The surface this nanobody covers is a patch of β-strands and loops that mixes charged side chains with aromatic and aliphatic ones. It belongs to a LytR/AlgR family response regulator transcription factor from Fulvivirga, and the sequence shown may be just one domain of that protein. Every structure and outcome here is a computed prediction, with no experimental check.

Target: MSENFETTFIKSGTEIIRINFADILYLEGMKDYVRFHLNDNKHIAYYTLKSLIEKLPDDFMRVHQSYIVNINKIEKIKDYHIYIKDKVIPISKSYRDCLKGRVSKHFL

Starting nanobody: QVQLVESGGGLVQAGGSLRLSCAASGYLSRETALGWYRQAPGKERELVAGIILEYDQIYYADSVKGRFTISRDNAKNTVYLQMNSLKPEDTAVYYCAAIDFENDGKEYWGQGTQVTVSS

Structure prediction before any mutation:
Amino acid sequence: MSENFETTFIKSGTEIIRINFADILYLEGMKDYVRFHLNDNKHIAYYTLKSLIEKLPDDFMRVHQSYIVNINKIEKIKDYHIYIKDKVIPISKSYRDCLKGRVSKHFL
Amino acid sequence: QVQLVESGGGLVQAGGSLRLSCAASGYLSRETALGWYRQAPGKERELVAGIILEYDQIYYADSVKGRFTISRDNAKNTVYLQMNSLKPEDTAVYYCAAIDFENDGKEYWGQGTQVTVSS
């Protein structure tokens, strides 16, 4: 599966930062902020997960009140938990069936 | 342990100005958002303005852009909110808050200061 080479800009205070969607592992919501977790870096910016999911590529899916994951970065799903590198992300009940449908399109 | 103490609230006529201060004690990690929330009667608490300490990255709510200015004094570990062109709808209790992203978004809150804008 080829990686997404598209980029986007995010506002981070007074800076506008270019990020590659393929570098994003997952997004973490904390109060009124979102932390973008990348392979080797992280950025904190003023967004809501709700506003971001509408602008992100279809490869991104909300799986929890506090998490959006990049489906292309999922290494394992077990017992309603998603594994991305060292992070274990719980899947809320309301998202489980939708996630199953999305992941099923990527089986060998 | 972080403690936050607000000051500078009061009564002001519409079109006037106030300056809020928030003194932070204790250690704040570099990945901390320090700023101001407000809660008007019958409404939920909402973010007004914030600074992320690592980069001095500043955020404002749309309703206050151009009228409010957040700033900080690193030497005093203090954050300020300059509120200009005040409107009656700015009436609320204003809370200083610190959101520590290195500690899973742990929240520290001040006791609040009342701002009342008369028409």

Numbering runs sequentially along each chain, not by an antibody scheme. The starting nanobody has no reliable modelled position on the target, and it serves as the best design so far until something outranks it.

## Step 1: I52W

With I52W in the binder's CDR2, predicted affinity decreases. Tryptophan replaces a compact branched side chain with a large flat ring system. Neither version docks convincingly, so there are no dependable contacts to explain the drop.

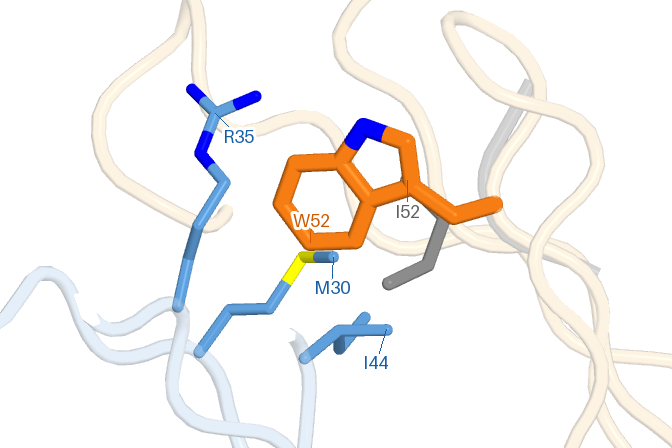
I52W near target M30, R35 and I44, with the old binder laid onto the new pose, the old side chain gray, the new one orange and target residues blue. Dashes in these pictures mark polar contacts in a single prediction; a bond that most other predictions lack is treated as absent in the text.

## Step 2: E31Y

E31Y, in CDR1, ranks lower than the start. The binder gives up a negative charge for an aromatic ring, but its placement stays uncertain and the cause of the loss is unclear.

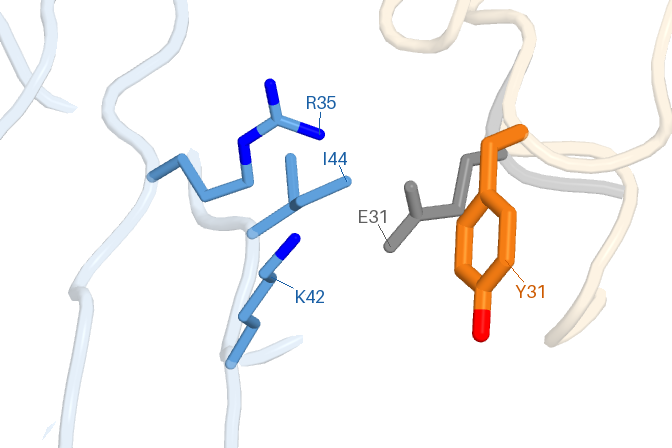
E31Y with target R35, K42 and I44.

## Step 3: D104M

The CDR3 edit D104M makes the modelled interaction weaker. Methionine offers a flexible, greasy chain where aspartate had a short charged one, yet no settled pose emerges to show what it touches.

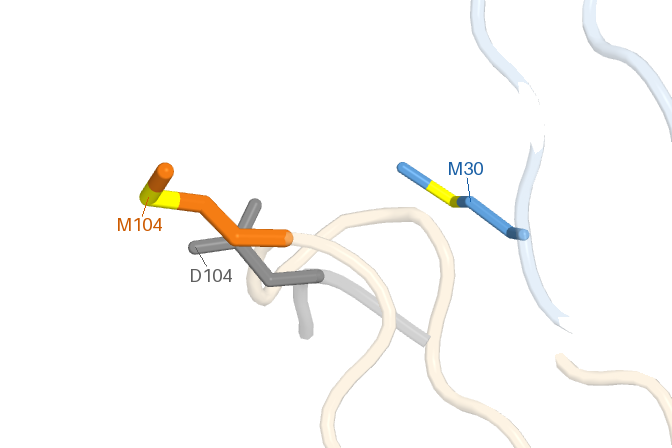
D104M beside target M30.

## Step 4: I52K

I52K is predicted to bind worse than the start. Like tryptophan, a long positive side chain at this CDR2 position leaves the docking unresolved. Isoleucine outranks both, for reasons these structures cannot show.

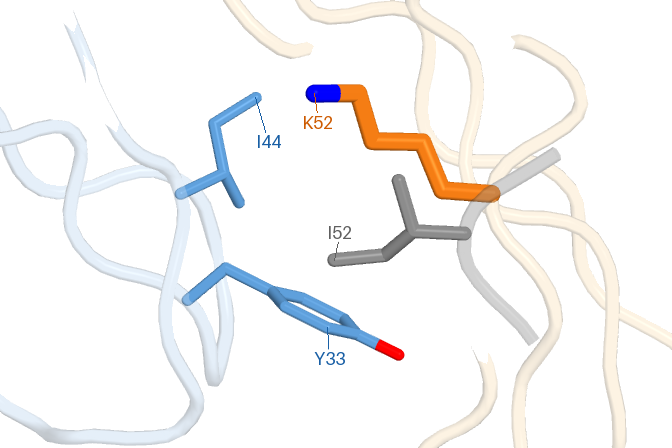
I52K with target Y33 and I44.

## Step 5: E107H

Predicted affinity falls with E107H in CDR3. The edit swaps an acid for a mostly neutral ring. Losing the charge could matter, but that is a guess while the binder has no trustworthy position.

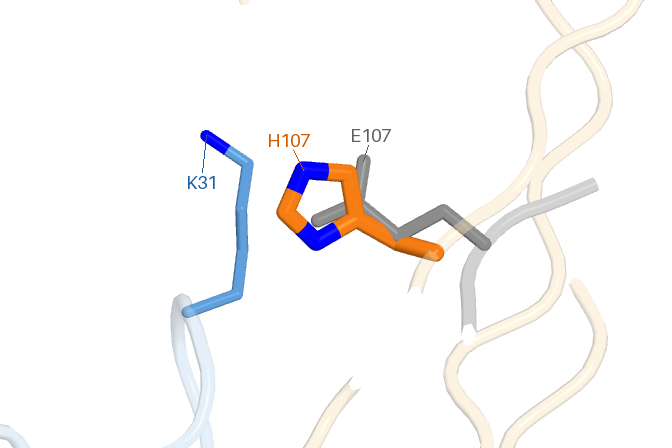
E107H next to target K31.

## Step 6: Q57S

Q57S in CDR2 leaves the ranking about where it was. The binder can now be placed, with the small serine just grazing target S12 and G13. That light touch brings no clear advantage, and the starting sequence remains the best design so far.

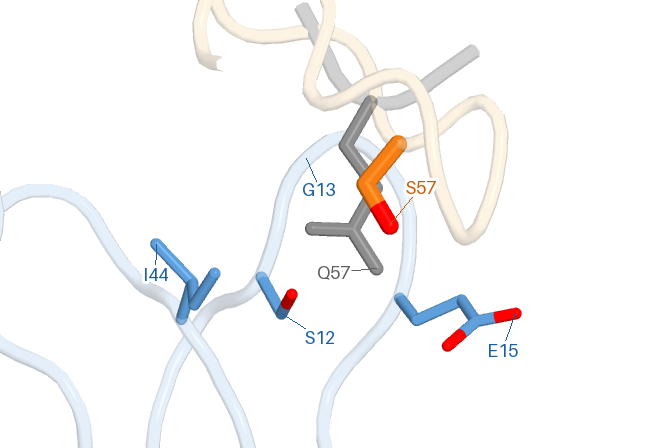
Q57S with target S12, G13, E15 and I44.

## Step 7: D104E

With D104E in CDR3, predicted affinity is essentially unchanged. Glutamate keeps the negative charge and reaches one carbon further, where it only brushes target M30. The acid fares better here than methionine did, but this edit is not kept either.

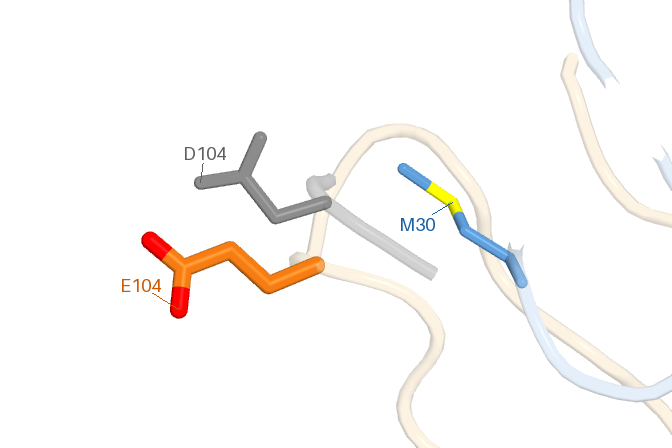
D104E beside target M30.

## Step 8: I99L

The modelled interaction gets stronger with I99L in CDR3. Where the starting design had no dependable pose, binder L99 now rests against target M30, K31 and Y33. Leucine is the same size as isoleucine but branches one carbon further from the backbone, so the gain probably comes from shape. A methionine, the hydrocarbon stem of a lysine and a tyrosine ring all make good nonpolar partners for it. This becomes the best design so far.

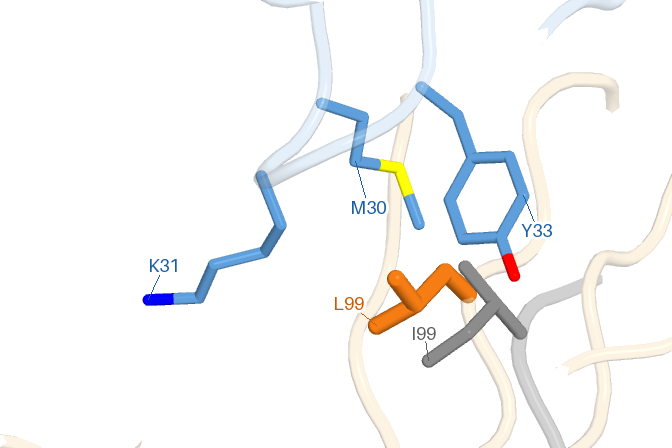
I99L with target M30, K31 and Y33.

## Step 9: I52Y

Adding I52Y to the L99 design lowers predicted affinity. Binder I52 lies against target Y33 and I44, and with tyrosine in its place the binder no longer docks reliably. Tryptophan, lysine and tyrosine have all lost to isoleucine, which suggests that this CDR2 position needs a compact hydrophobic side chain and has little room for a longer one.

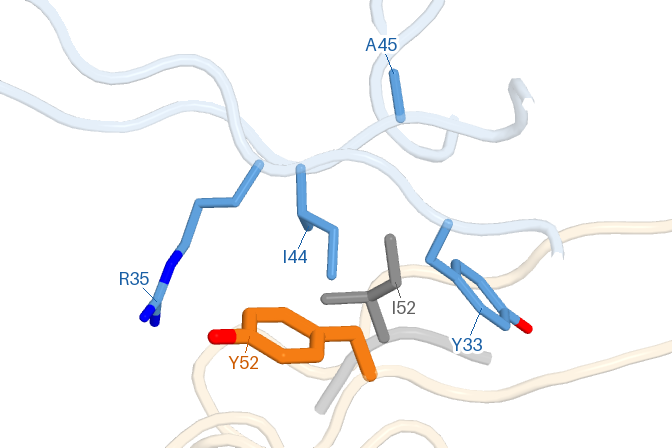
I52Y with target Y33, R35, I44 and A45.

## Step 10: Q57L

Q57L ranks below the best design so far. The binder's glutamine hydrogen bonds to target S12 and leans on G13. Leucine's side chain cannot make that bond, and the pose becomes uncertain. Since serine was tolerated in the starting design, the likely preference is for something polar beside this part of the target.

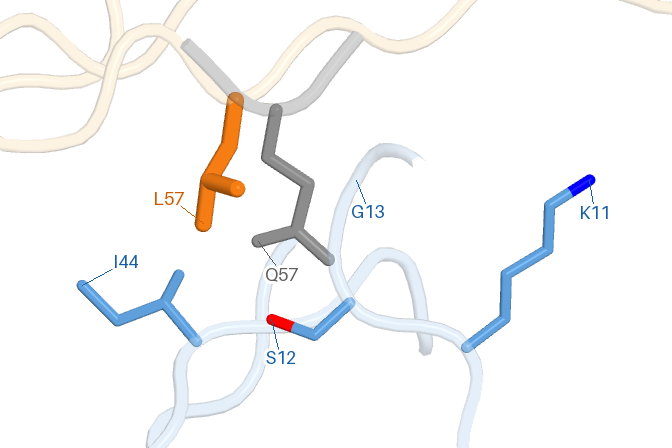
Q57L with target K11, S12, G13 and I44.

## Step 11: F101R

F101R in CDR3 is predicted to bind far worse. Binder F101 sits in the middle of the site, touching target E28, M30, Y33, V34, R35 and I44, while its backbone hydrogen bonds to R35. With arginine, the model cannot place the binder with any confidence. The edit probably costs twice, removing a ring that fills a broad patch and bringing a positive charge close to target R35.

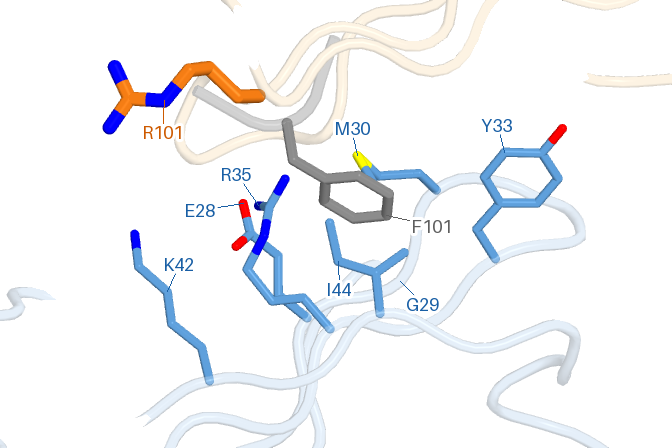
F101R with target E28, G29, M30, Y33, R35, K42 and I44.

## Step 12: G105L

Predicted affinity increases with G105L in CDR3. Glycine has no side chain and makes only glancing contact with target M30, whereas leucine packs against both M30 and E28. It plausibly helps by covering exposed nonpolar surface, extending the contact that binder L99 and F101 already make with the same methionine. L105 is carried forward alongside L99.

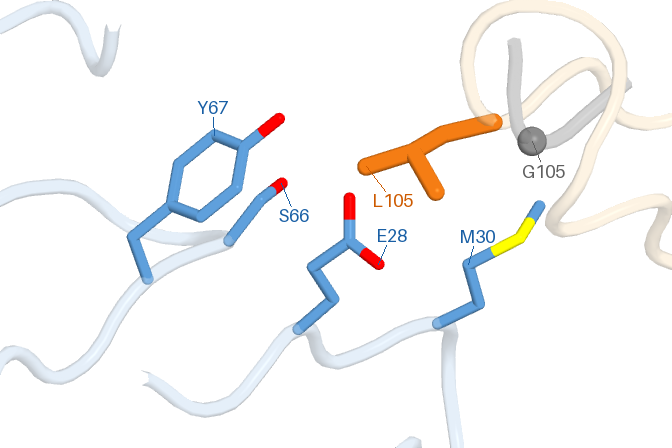
G105L with target E28, M30, S66 and Y67.

## Step 13: A33Q

A33Q in CDR1 makes the modelled interaction much weaker. The binder's alanine sets its methyl group against target Y33, and the glutamine version has no convincing pose. Binder I52, L99 and F101 also gather around that tyrosine, so a longer polar side chain likely has nowhere to go. A small residue can matter because it lets two surfaces come close.

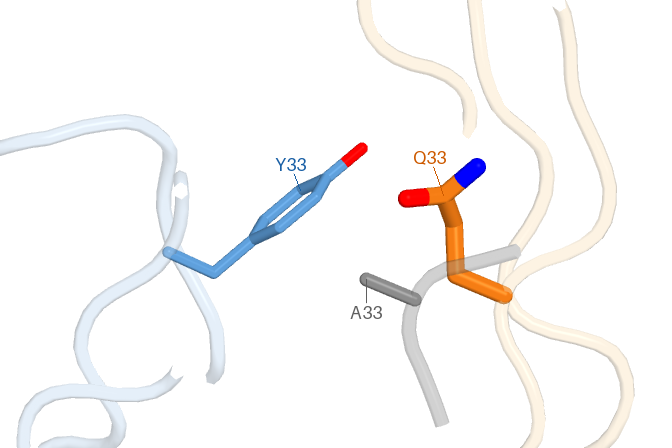
Binder edit A33Q against target Y33.

## Step 14: E102D

The design with E102D in CDR3 ranks higher. Glutamate forms salt bridges with target R35 and K42, while the shorter aspartate keeps only the one to R35. Binder E31 also loses its salt bridge to K42. Elsewhere, binder Y59 gains packing against target G13 and Y33, and binder L105 reaches target Y67.

Giving up salt bridges is no obvious route to a gain. One reading is that the shorter acid holds R35 while letting the nanobody settle more snugly. D102 joins the best design so far.

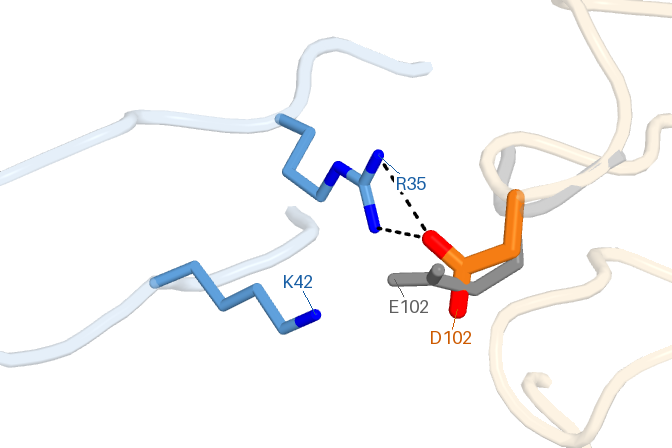
E102D with target R35 and K42.

## Step 15: Y55D and Q57N

Y55D and Q57N, made together in CDR2, are predicted to bind better. Binder position 55 has no consistent target contact as either tyrosine or aspartate. At 57, asparagine keeps glutamine's hydrogen bond to target S12 and its contact with G13, using a shorter amide. Further away, binder F101 picks up target G29, and binder W109 loses touch with target K31.

These contacts do not clearly explain the gain, and neither edit is tested alone, so the credit goes to the pair. Both are kept.

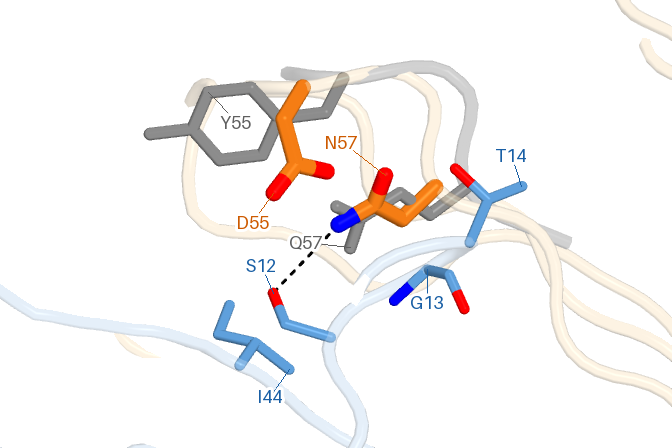
Y55D and Q57N with target S12, G13, T14 and I44.

## Step 16: Y59N

Y59N in CDR2 makes little difference to predicted affinity. The binder's tyrosine hydrogen bonds to the backbone of target G13 and I44 and packs against G13, A45 and Y46. Asparagine retains only the Y46 contact, and binder L47 and L99 both lose contact with target Y33. The contacts don't explain why so much can go at so little cost, a reminder that a well-connected residue need not be essential. Y59 stays.

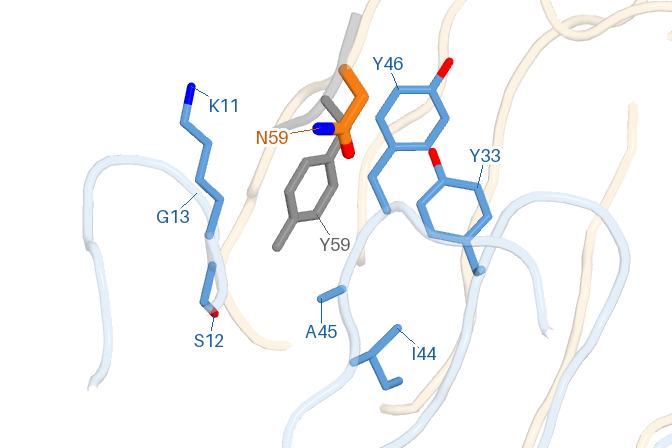
Y59N with target K11, S12, G13, Y33, I44, A45 and Y46.

## Step 17: F101W

The modelled interaction weakens with F101W. Tryptophan still touches target E28, M30, Y33, R35 and I44, and adds a hydrogen bond to the E28 backbone. However, the contacts with target G29 and V34 disappear, as does the backbone hydrogen bond to R35, and binder E31 comes away from target K42. The larger ring seems to displace CDR3 from its close fit. It is less damaging than arginine, consistent with a site that suits an aromatic ring of phenylalanine's size.

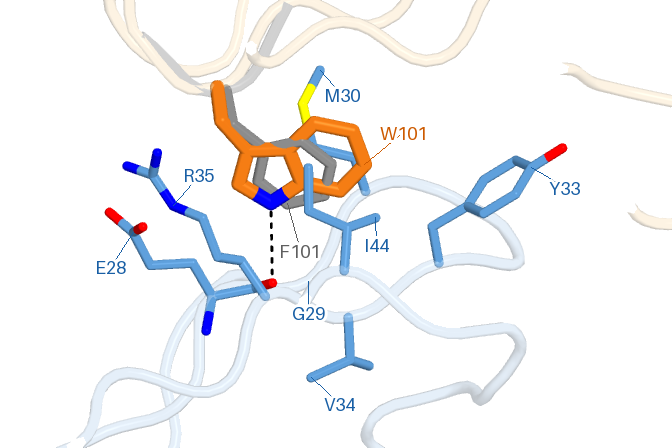
F101W with target E28, G29, M30, Y33, V34, R35 and I44.

## Step 18: L105Y

L105Y ranks lower than the best design so far. Leucine packs against target E28 and M30 in that design. Tyrosine keeps both contacts, adds one with target Y67, and hydrogen bonds to E28 and Y67. Nothing in this richer set of contacts accounts for the loss. Perhaps the new bonds merely replace bonds to water, or the rigid ring fits M30 less well. Leucine is retained.

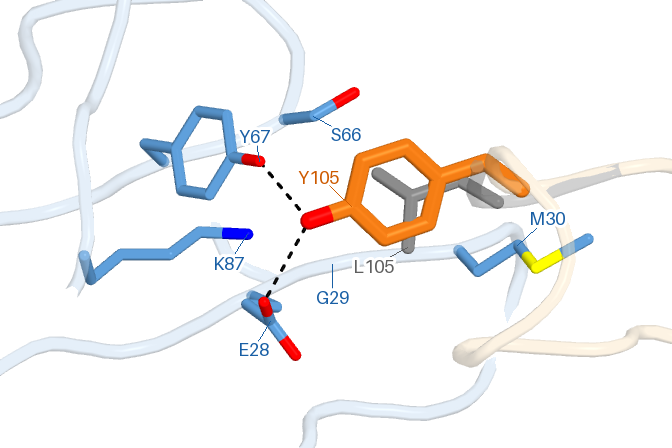
L105Y with target E28, G29, M30, S66, Y67 and K87.

## The resulting design and what the target wants

The best design overall comes from step 15 and carries Y55D, Q57N, I99L, E102D and G105L. It ranks far above the start and has a confidently predicted interface.

Final nanobody: QVQLVESGGGLVQAGGSLRLSCAASGYLSRETALGWYRQAPGKERELVAGIILEDDNIYYADSVKGRFTISRDNAKNTVYLQMNSLKPEDTAVYYCAALDFDNDLKEYWGQGTQVTVSS

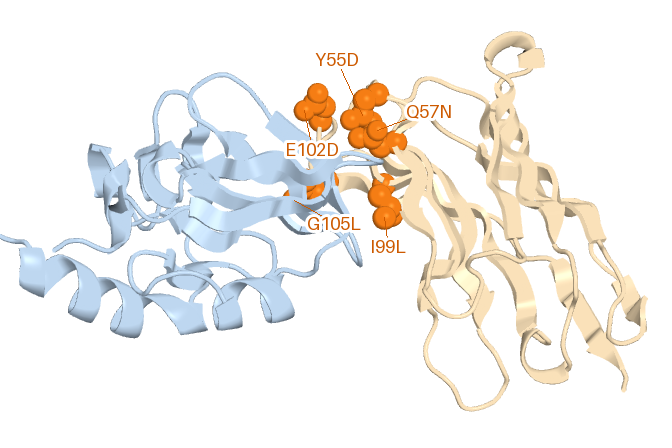
The final complex, with the target pale blue, the binder pale orange and side chains that differ from the start as orange spheres.

The predictions favor a closely fitted hydrophobic core over target M30, Y33 and I44. In the binder, that means phenylalanine at 101, with its backbone bonded to target R35, leucines at 99 and 105, a compact isoleucine at 52 and a small alanine at 33. The framework contributes too, though it goes untested: binder L47 packs against target D32, Y33 and Y46, and binder Y37 hydrogen bonds to target D32.

Around that core, the predictions favor acids facing the target's positive charges. Binder E31 and D102 pair with target R35, and binder E107 pairs with target K31. Aspartate beats glutamate at 102, and the replacements at 31 and 107 both rank lower, although only in designs without a reliable pose. Binder position 57 appears to suit a polar side chain that can bond to target S12, with asparagine supported only in combination with D55. Binder Y59 makes extensive contact, yet asparagine does about as well.

The changes to avoid most, by these predictions, are arginine at binder 101 and glutamine at 33. Larger side chains at 52, leucine at 57, tryptophan at 101, methionine at 104 and tyrosine at 105 also lose ground. On this surface, the size and shape of a side chain are a better guide to predicted affinity than how many contacts it makes.